# Substitutions in an antibody Fv modelled against UPF0235 protein OQ273_21240

The target was UPF0235 protein OQ273_21240 from Hoeflea prorocentri.

Target sequence: MVLNVRLTPGASVDDLPGIESGADGRSYLKARVRSVAEKGKANMALITLLSKRTGLAKSSIHIRSGGKSRLKTVFLACAAGRMKDILARLENRS

Starting Fv, numbered sequentially along each chain: VH: EVKLVESGGGLVQPGGSRKLSCAASGFTLSDYYMAWVRQAPGKGPEWVAFIFGRIGVKYYADTVTGRFTISRENAKNTLYLEMSSLRSEDTAMYYCARGLSKSIYDPFAAYWGQGTSVTVSS VL: DVVMTQTPLSLPVSLGDQASISCRSSQSLLNSNGYNYLHWYLQKPGQSPKLLIYKASNRFSGVPDRFSGSGSGTDFTLKISRVEAEDLGVYFCSQDLNVPQTFGGGTKLEIK

The predicted pose of the binder on its target:
């Protein structure tokens, strides 16, 4: 499964505050992490945050980075029987 | 009233490309489970791709991964399927489908359009 | 993917007969919330599939009460108490507990 994330490193919280719609018709899951914008630290914090939200193991969450881009494409590797639950957890707070 | 109207089908040669459209009315497309489902002549329906809810999580059937792209344009309330590297096995009626409700615990393909036909033949 | 197997493939009937269609899934469709995520569709000639029964036994809006669904886990049945001409077509069972959704090969209900 594929989702798009806008990552804000160096924030005061680690959270997923909501969804942002772009003018291109794409939706982005907003993510804020306390970790600084060093490539490995912010990405690991994002993986941890998504692991907590979805219940997936961290090893099942793969982040594609466009160099220094804060827009991430995230791949979620999950079994077919888990996909419905994971989609529900991502839709949290509807 | 929920309406789904597909368009953009037709005859295409192998290796060709097509972009299908699904115009939605009576609801906000980005709030729902939206899918493309195809049906080859004499066969049962086969799910092709979906885009889930406001976040827009996408998933593709293995048979189309890397060749097809699902997308939506919220301003036009329209779902798309971009198809490339088409094969004879892609010949089917292509339907746009919506879930019964915004909940993923309700049926995914409750409302169907009329379909648009894609024929891949040399 | 969850495999959906329908029997029979063709069901010839006379109008007014009772009809019964079976569907078996390769995995249980019973969710922890107590619902079976098994759905039934009718596709009339020249039309798109239409939802008839969802979650094994719930009739969709506008579906006559001569249609009923039953079963749990891996074995499910659609019954039509008195077949009318408008009921003719191909019936599909489907599951959406495991993503992606999968469909059976269909059962053609036709006049004998």
């Amino acid at each position: 499964m594929v989702l798009n994330v806008r990552l804000t490193p160096g924030a005061s919280v680690d959270d997923l505050p909501g969804i942002e719609s772009g003018a291109d018709g794409r939706s982005y899951l907003k993510a804020r992490v306390r970790s600084v914008a060093e490539k490995g630290k912010a990405n690991m914090a994002l993986i941890t945050l998504l692991s907590k939200r979805t219940g997936l193991a961290k090893s099942s969450i793969h982040i594609r980075s466009g160099g220094k881009s804060r827009l991430k494409t995230v791949f979620l590797a999950c079994a077919a029987g888990r996909m419905k639950d994971i989609l529900a957890r991502l839709e949290n707070r509807s | 009233e929920v309406k789904l109207v597909e368009s953009g089908g037709g005859l295409v040669q192998p290796g060709g490309s097509r972009k299908l459209s699904c115009a939605a009315s009576g609801f906000t497309l980005s709030d729902y489970y939206m899918a493309w489902v195809r049906q080859a002549p004499g066969k049962g329906p086969e799910w092709v791709a979906f885009i889930f809810g406001r976040i827009g999580v996408k998933y593709y059937a293995d048979t189309v991964t890397g060749r097809f792209t699902i997308s939506r344009e919220n301003a036009k309330n329209t779902l798309y399927l971009e198809m490339s590297s088409l094969r004879s096995e892609d010949t089917a009626m292509y339907y746009c489908a919506r879930g019964l409700s915004k909940s993923i615990y309700d049926p995914f393909a409750a409302y169907w359009g009329q379909g648009t036909s894609v024929t891949v033949s040399s | 993917d969850v495999v959906m197997t329908q029997t029979p493939l063709s069901l010839p009937v006379s109008l007014g007969d009772q009809a019964s269609i079976s569907c078996r899934s390769s995995q249980s469709l019973l969710n922890s919330n107590g619902y079976n995520y098994l759905h039934w569709y009718l596709q009339k000639p020249g039309q798109s599939p239409k939802l008839l029964i969802y979650k094994a036994s719930n009739r969709f809006s506008g579906v006559p009460d001569r249609f009923s669904g039953s079963g749990s886990g891996t074995d499910f049945t659609l019954k039509i108490s008195r077949v009318e001409a408008e009921d003719l077509g191909v019936y599909f069972c489907s599951q959406d507990l495991n993503v992606p959704q999968t469909f059976g090969g269909g059962t053609k209900l036709e006049i004998k």

All structures were computed, and every statement about binding is a prediction drawn from them, not a measurement.

## CDR-H2 and the CDR3 loops

The first mutant combined heavy-chain F52L with light-chain N98Q and was predicted to weaken binding greatly. In the starting design, heavy-chain F52 lay against target helix residues L87 and E91, while light-chain N98 touched target A80 and hydrogen-bonded to the backbone of target G81. The mutant could not be placed reliably on the target, so its contacts offered no explanation, and neither substitution was kept.

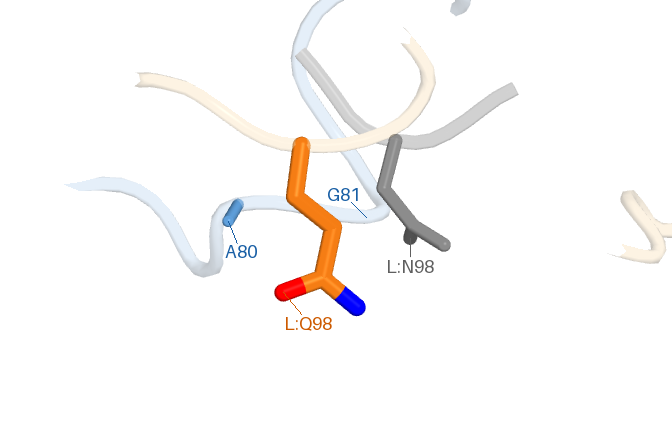
Light-chain N98Q beside target A80 and G81, with the old side chain in gray, the new one in orange and target residues in blue. The close-ups each come from a single predicted structure, whose polar contacts are dashed; some don't hold up in repeat predictions, and the text doesn't count them.

Heavy-chain G53V, I55L and I104P, made together on the starting design, were predicted to be neutral. V53 formed a backbone hydrogen bond to target S27, and L55 added target E91 to the isoleucine's contacts with target I19 and L90. P104 kept the backbone hydrogen bond to target K84 but shifted its packing to target L87 and A88. Losses elsewhere, including the contact of heavy-chain F52 with target L87, may have offset these gains. The starting design was retained.

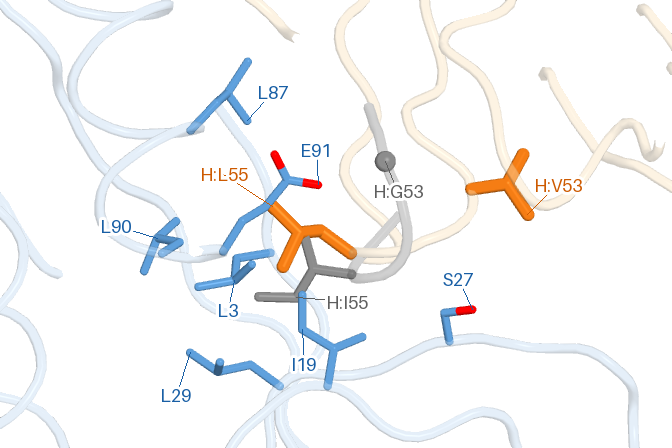
Heavy-chain I55L and G53V among target residues including I19, S27, L90 and E91.

Heavy-chain G53V alone was expected to hurt binding. The glycine had only grazed target E91, whereas the valine again bonded through its backbone to target S27. Neighbouring heavy-chain R54, however, lost its own bond to that serine. A branched residue in place of flexible glycine may have strained the loop while merely exchanging one hydrogen bond for another, and it was not adopted.

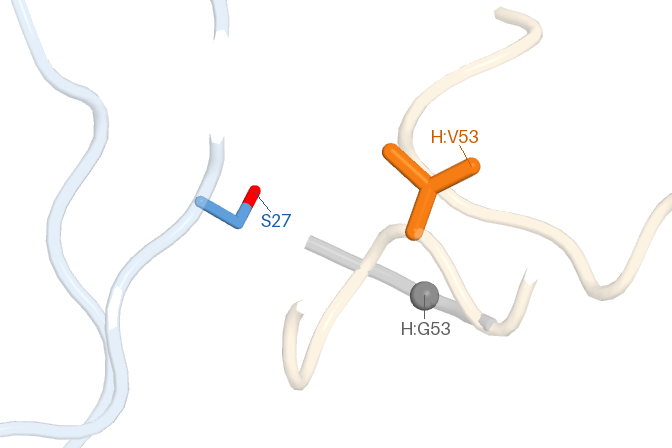
Heavy-chain G53V near target S27, with the old binder superposed on the new pose.

With heavy-chain F52Y, predicted affinity rose, and this mutant became the best design so far. The tyrosine rested on target L87 and E91, just as the phenylalanine had. Its hydroxyl may suit a site where a hydrophobic residue borders an acidic one, but no new hydrogen bond appeared at this position, and the contacts alone did not explain the gain.

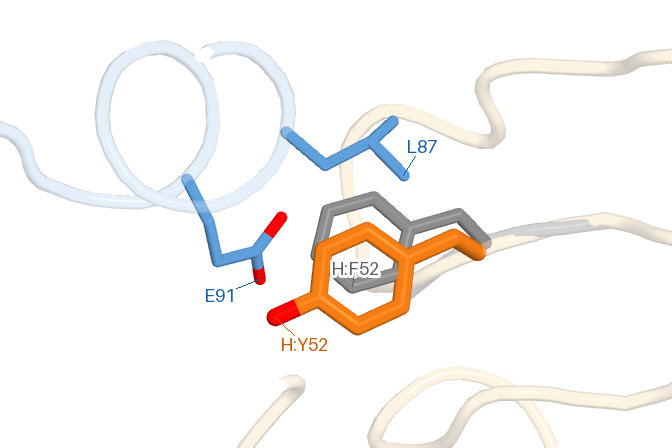
Heavy-chain F52Y beside target L87 and E91.

Adding heavy-chain G53V and I104P to the F52Y design was predicted to be deleterious. V53 only brushed target I19 and S27. P104 preserved the backbone bond to target K84 and the contacts with target L87 and A88 that isoleucine made in this background, but no longer packed against the lysine. Heavy-chain F50 and Y52 lost contact with target L87, and heavy-chain R54 again lost its bond to target S27. The resemblance to G53V alone suggested that the valine was responsible, and the pair was dropped.

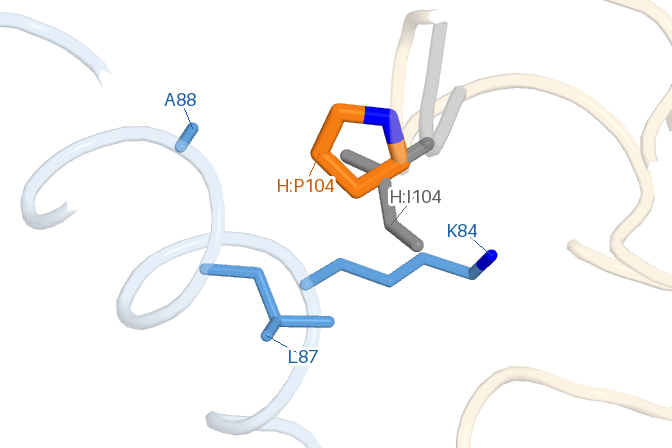
Heavy-chain I104P beside target K84, L87 and A88.

When heavy-chain G53V and I104P were joined by light-chain Q101F, predicted affinity fell relative to the F52Y design. Light-chain Q101 had made no stable contact, whereas the phenylalanine reached target M83. Heavy-chain V53 bonded to target S27, and heavy-chain P104 sat as before. The new hydrophobic contact apparently did not make up for the recurring losses, those of heavy-chain F50 and Y52 with target L87 and of heavy-chain R54 with target S27. The mutant was set aside.

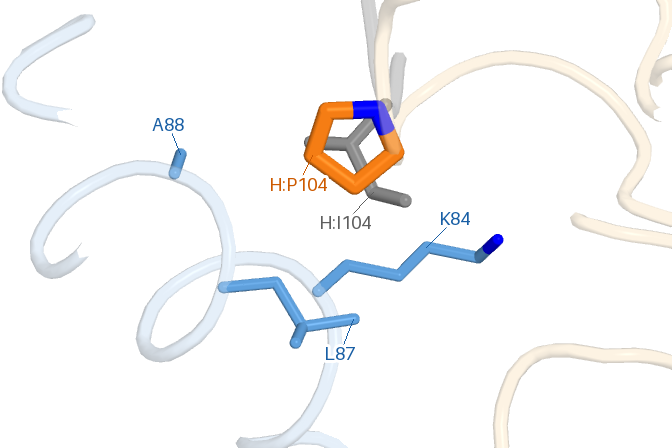
Heavy-chain I104P in this mutant, with target K84, L87 and A88.

Heavy-chain G56R was predicted to weaken binding severely. The glycine had scarcely touched target V2. The arginine made hydrogen bonds with target N4 and S27, but it also brought its positive charge close to target R26. Meanwhile, heavy-chain R54 lost its salt bridge and backbone bond to target E91, and heavy-chain I55 left target L90. Charge repulsion and added bulk probably displaced the loop, so glycine remained.

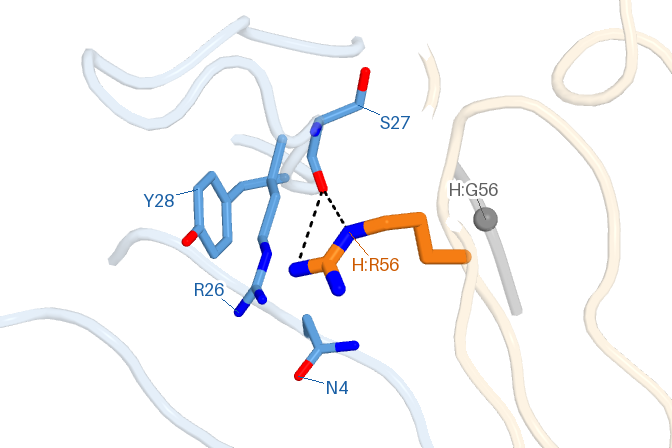
Heavy-chain G56R near target N4, R26, S27 and Y28.

Heavy-chain R54M was expected to hurt. Methionine kept the backbone hydrogen bonds to target S27 and E91 and added packing against target I19, but it could not reproduce the arginine's salt bridge to target E91. In this background the charge pair seemed worth more than the hydrophobic contact. The F52Y design stayed the best so far.

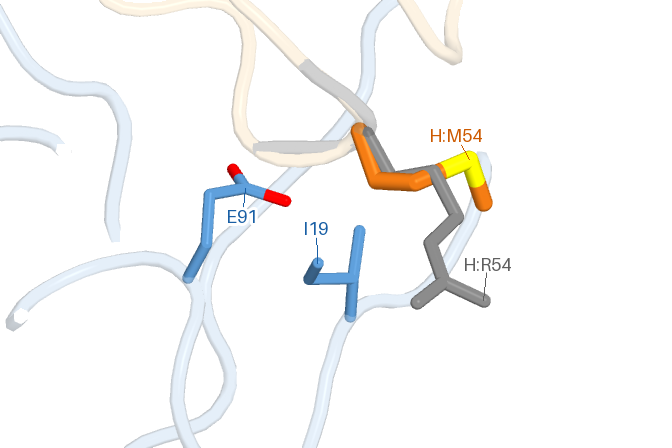
Heavy-chain R54M with target I19 and E91.

## CDR-H3 and the target helix

The heavy-chain substitutions K102P, I104P and A109G were together predicted to strengthen binding, and all were carried forward. Positions 102 and 109 had no persistent target contact before or after. P104 matched the isoleucine, bonding through its backbone to target K84 and packing against target K84, L87 and A88.

The changes lay elsewhere: heavy-chain F50 gained target M1 and M83, and heavy-chain F108 also reached that M83, although losses included the salt bridge from heavy-chain R54 to target E91. Proline restricts a backbone and glycine frees it, so a reshaped CDR-H3 may have seated the Fv differently. No single substitution could be credited.

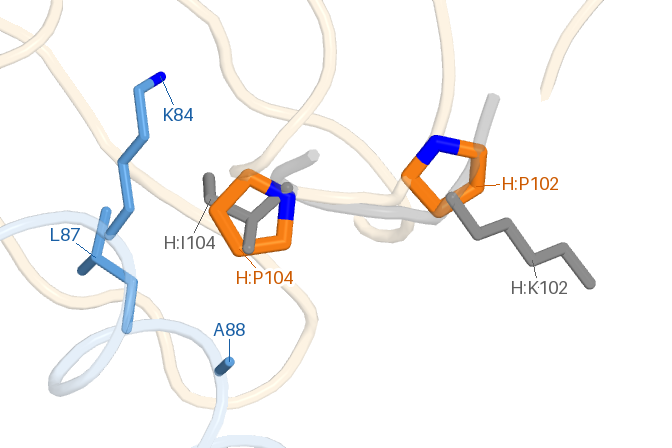
Heavy-chain I104P and K102P, with target K84, L87 and A88.

## Hydrophobic patches and their charged borders

Heavy-chain I55L with light-chain Q101F was predicted to be beneficial, and the mutant became the best design so far. The leucine gave up the isoleucine's contact with target L3 but stayed against target I19, L29, L90 and E91. The phenylalanine packed against target M83, a nonpolar side chain that the glutamine had hardly reached. Heavy-chain D31 also gained a salt bridge to target R93, and heavy-chain Y33 engaged target K84 and L87. Both substitutions had appeared earlier alongside heavy-chain G53V, which may have masked their value, but neither was tested alone.

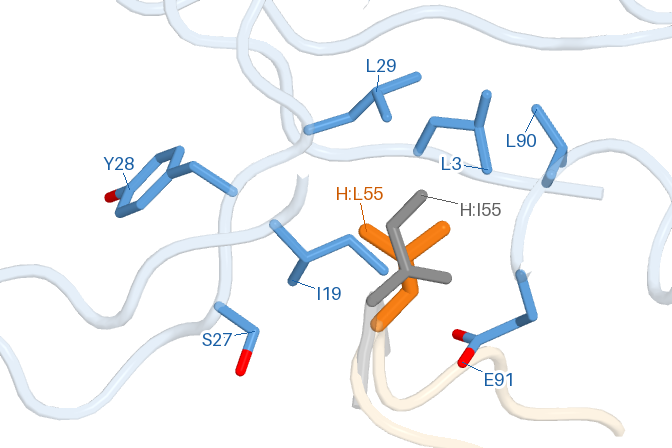
Heavy-chain I55L among target residues including L3, I19, L29, L90 and E91.

On this new background, heavy-chain Y33V, L55V and Y105E lowered predicted affinity and were discarded. V33 lost the tyrosine's hydrogen bond to target K84 and its packing with target L87, while the shorter V55 no longer reached target L90. Heavy-chain Y105 had covered target K84, D85, A88 and S94 and hydrogen-bonded to the aspartate, whereas glutamate only skimmed the first two. Each substitution removed packing, so any of them could have contributed.

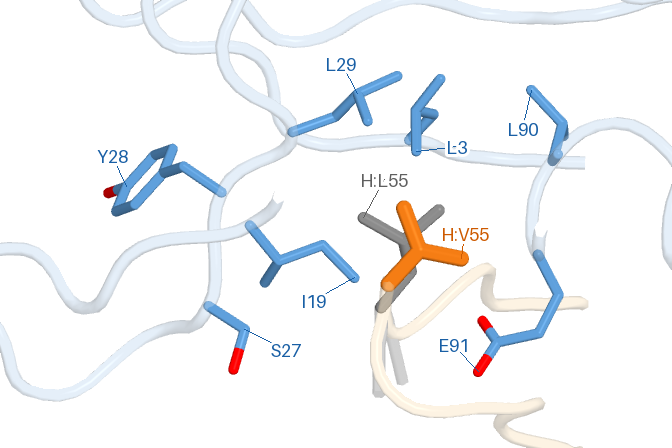
Heavy-chain L55V among target residues including I19, L29, L90 and E91.

Predicted affinity fell sharply for the mutant carrying heavy-chain R54K and light-chain D96S. Both positions kept their backbone hydrogen bonds, but the lysine lacked the arginine's contact with target I19, and the serine could not form the aspartate's salt bridge to target K84. Heavy-chain Y33 also lost its bond to target K84, and heavy-chain D31 its pairing with target R93. Poorer charge complementarity was a plausible cause, although the two effects could not be separated. Neither substitution was kept.

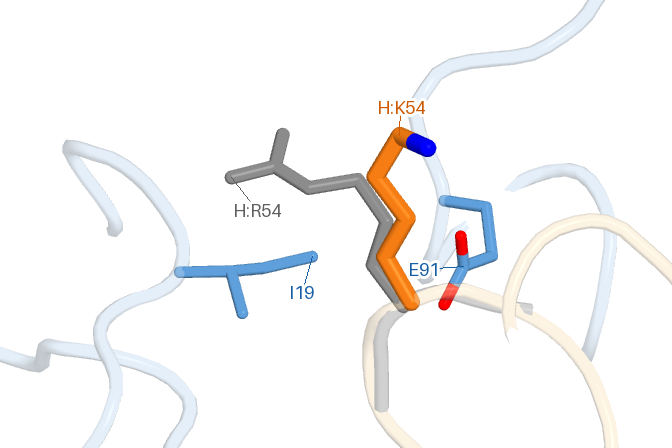
Heavy-chain R54K with target I19 and E91.

Light-chain S32T and V99T left predicted affinity essentially unchanged. The serine had been at the limit of contact with target D85, and its replacement had no steady partner. The valine had packed against target M83, which threonine touched only lightly. Both positions appeared peripheral, perhaps because aromatic residues already covered that methionine, and the best design so far stood.

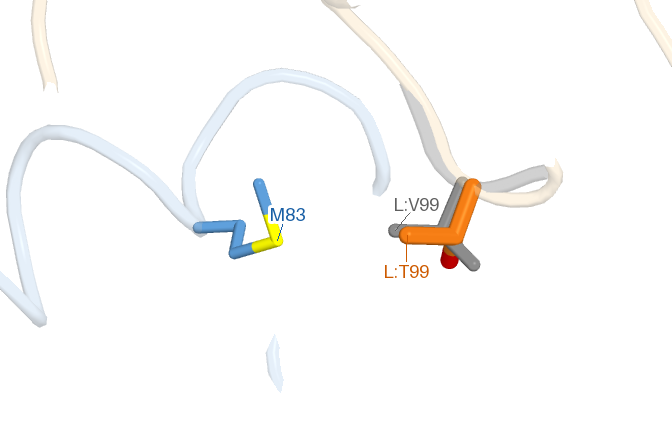
Light-chain V99T beside target M83.

The combination of heavy-chain Y33I, L55V and P102R was predicted to weaken binding. I33 made neither of the tyrosine's contacts with target K84 and L87, and V55 kept its backbone bond to target E91 but packed only against target L29. Heavy-chain P102 had by now come to rest against target R93, so arginine there put two positive charges side by side. Lost packing and repulsion may both have mattered, and the mutant was not carried forward.

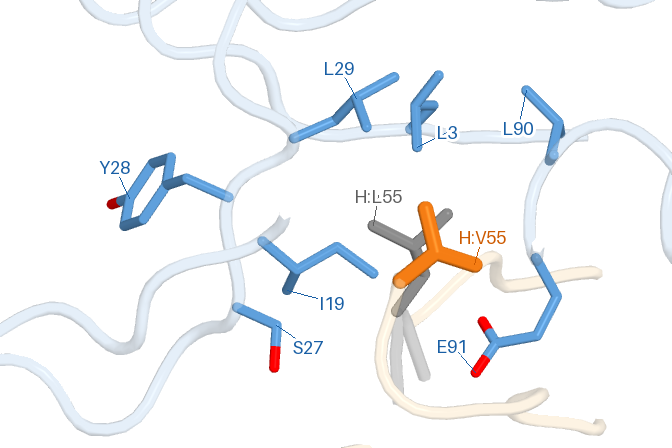
Heavy-chain L55V in this mutant, with target residues including I19, L29, L90 and E91.

The single substitution heavy-chain L55N was predicted to be strongly deleterious. Asparagine formed new hydrogen bonds to target E91 and the backbone of target L90, but gave up the leucine's packing against target I19, L29 and L90. Polar contacts from heavy-chain D31, Y33 and R54 were also lost. Because the two residues are similar in size, the result suggested that this patch needed a hydrophobic side chain more than extra hydrogen bonds. Leucine was retained.

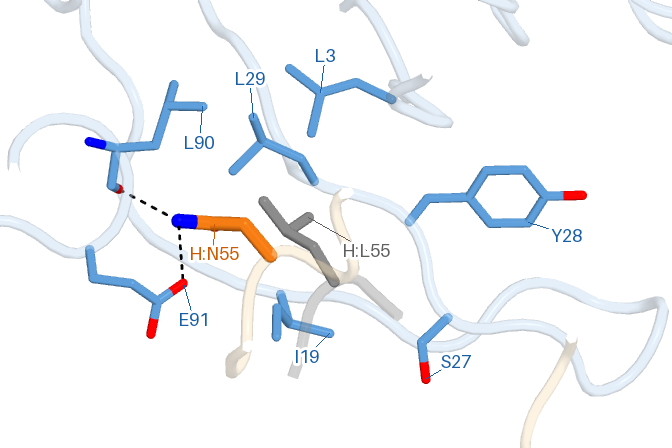
Heavy-chain L55N among target residues including I19, L29, L90 and E91.

## The light chain near target G81 and K84

Light-chain Y37V with L97Y was expected neither to help nor to hurt, and was not adopted. Valine largely gave up the tyrosine's contact with target K84, while the new tyrosine lay against target G81 as the leucine had. Light-chain N98 gained a contact with target A80. Either these positions were tolerant or small opposing effects cancelled.

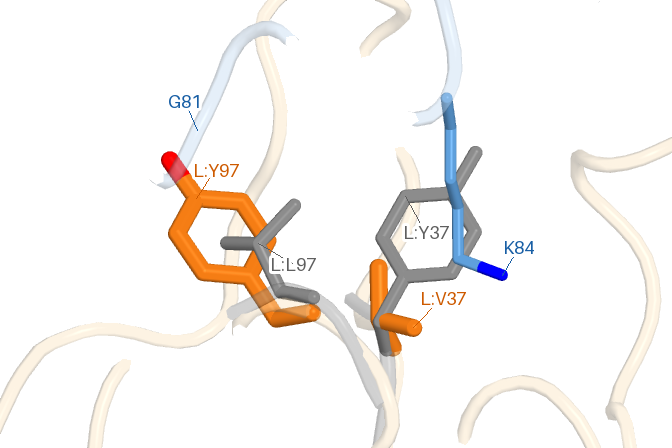
Light-chain L97Y and Y37V, with target G81 and K84.

## The complete interface

The best design overall carried heavy-chain F52Y, I55L, K102P, I104P and A109G, together with light-chain Q101F. It was predicted to bind far more strongly than the starting design, and its interface was modelled with confidence.

Final Fv: VH: EVKLVESGGGLVQPGGSRKLSCAASGFTLSDYYMAWVRQAPGKGPEWVAFIYGRLGVKYYADTVTGRFTISRENAKNTLYLEMSSLRSEDTAMYYCARGLSPSPYDPFGAYWGQGTSVTVSS VL: DVVMTQTPLSLPVSLGDQASISCRSSQSLLNSNGYNYLHWYLQKPGQSPKLLIYKASNRFSGVPDRFSGSGSGTDFTLKISRVEAEDLGVYFCSQDLNVPFTFGGGTKLEIK

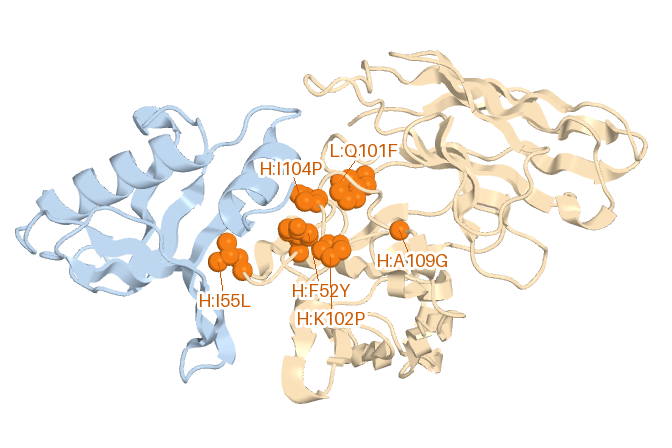
The final complex, with the target in pale blue, the binder in pale orange and side chains that differ from the start as orange spheres.

The predictions favored a binder that covered the target helix from M83 to E91 and the hydrophobic strand residues beside it. Heavy-chain position 55 called for a nonpolar side chain, such as leucine, long enough to span target I19, L29 and L90. Tyrosine was preferred to phenylalanine at heavy-chain 52, against target L87 and E91. The favored design also placed heavy-chain Y33, P104 and Y105 along the helix and surrounded target M83 with heavy-chain F50 and Y59 and light-chain F101, although none of these was tested singly.

Around this core, the predictions favored acidic partners for the target's basic residues, with light-chain D96 at target K84 and heavy-chain D31 at target R93. They also favored arginine at heavy-chain 54 and glycine at heavy-chain 53 and 56. They argued against bulk at those glycines, asparagine at heavy-chain 55 and positive charge beside target R26 or R93, and, on the evidence of combined substitutions, against shortening heavy-chain 33, 55 and 105. Light-chain positions 32, 37, 97 and 99 accepted the substitutions tried, with no predicted gain.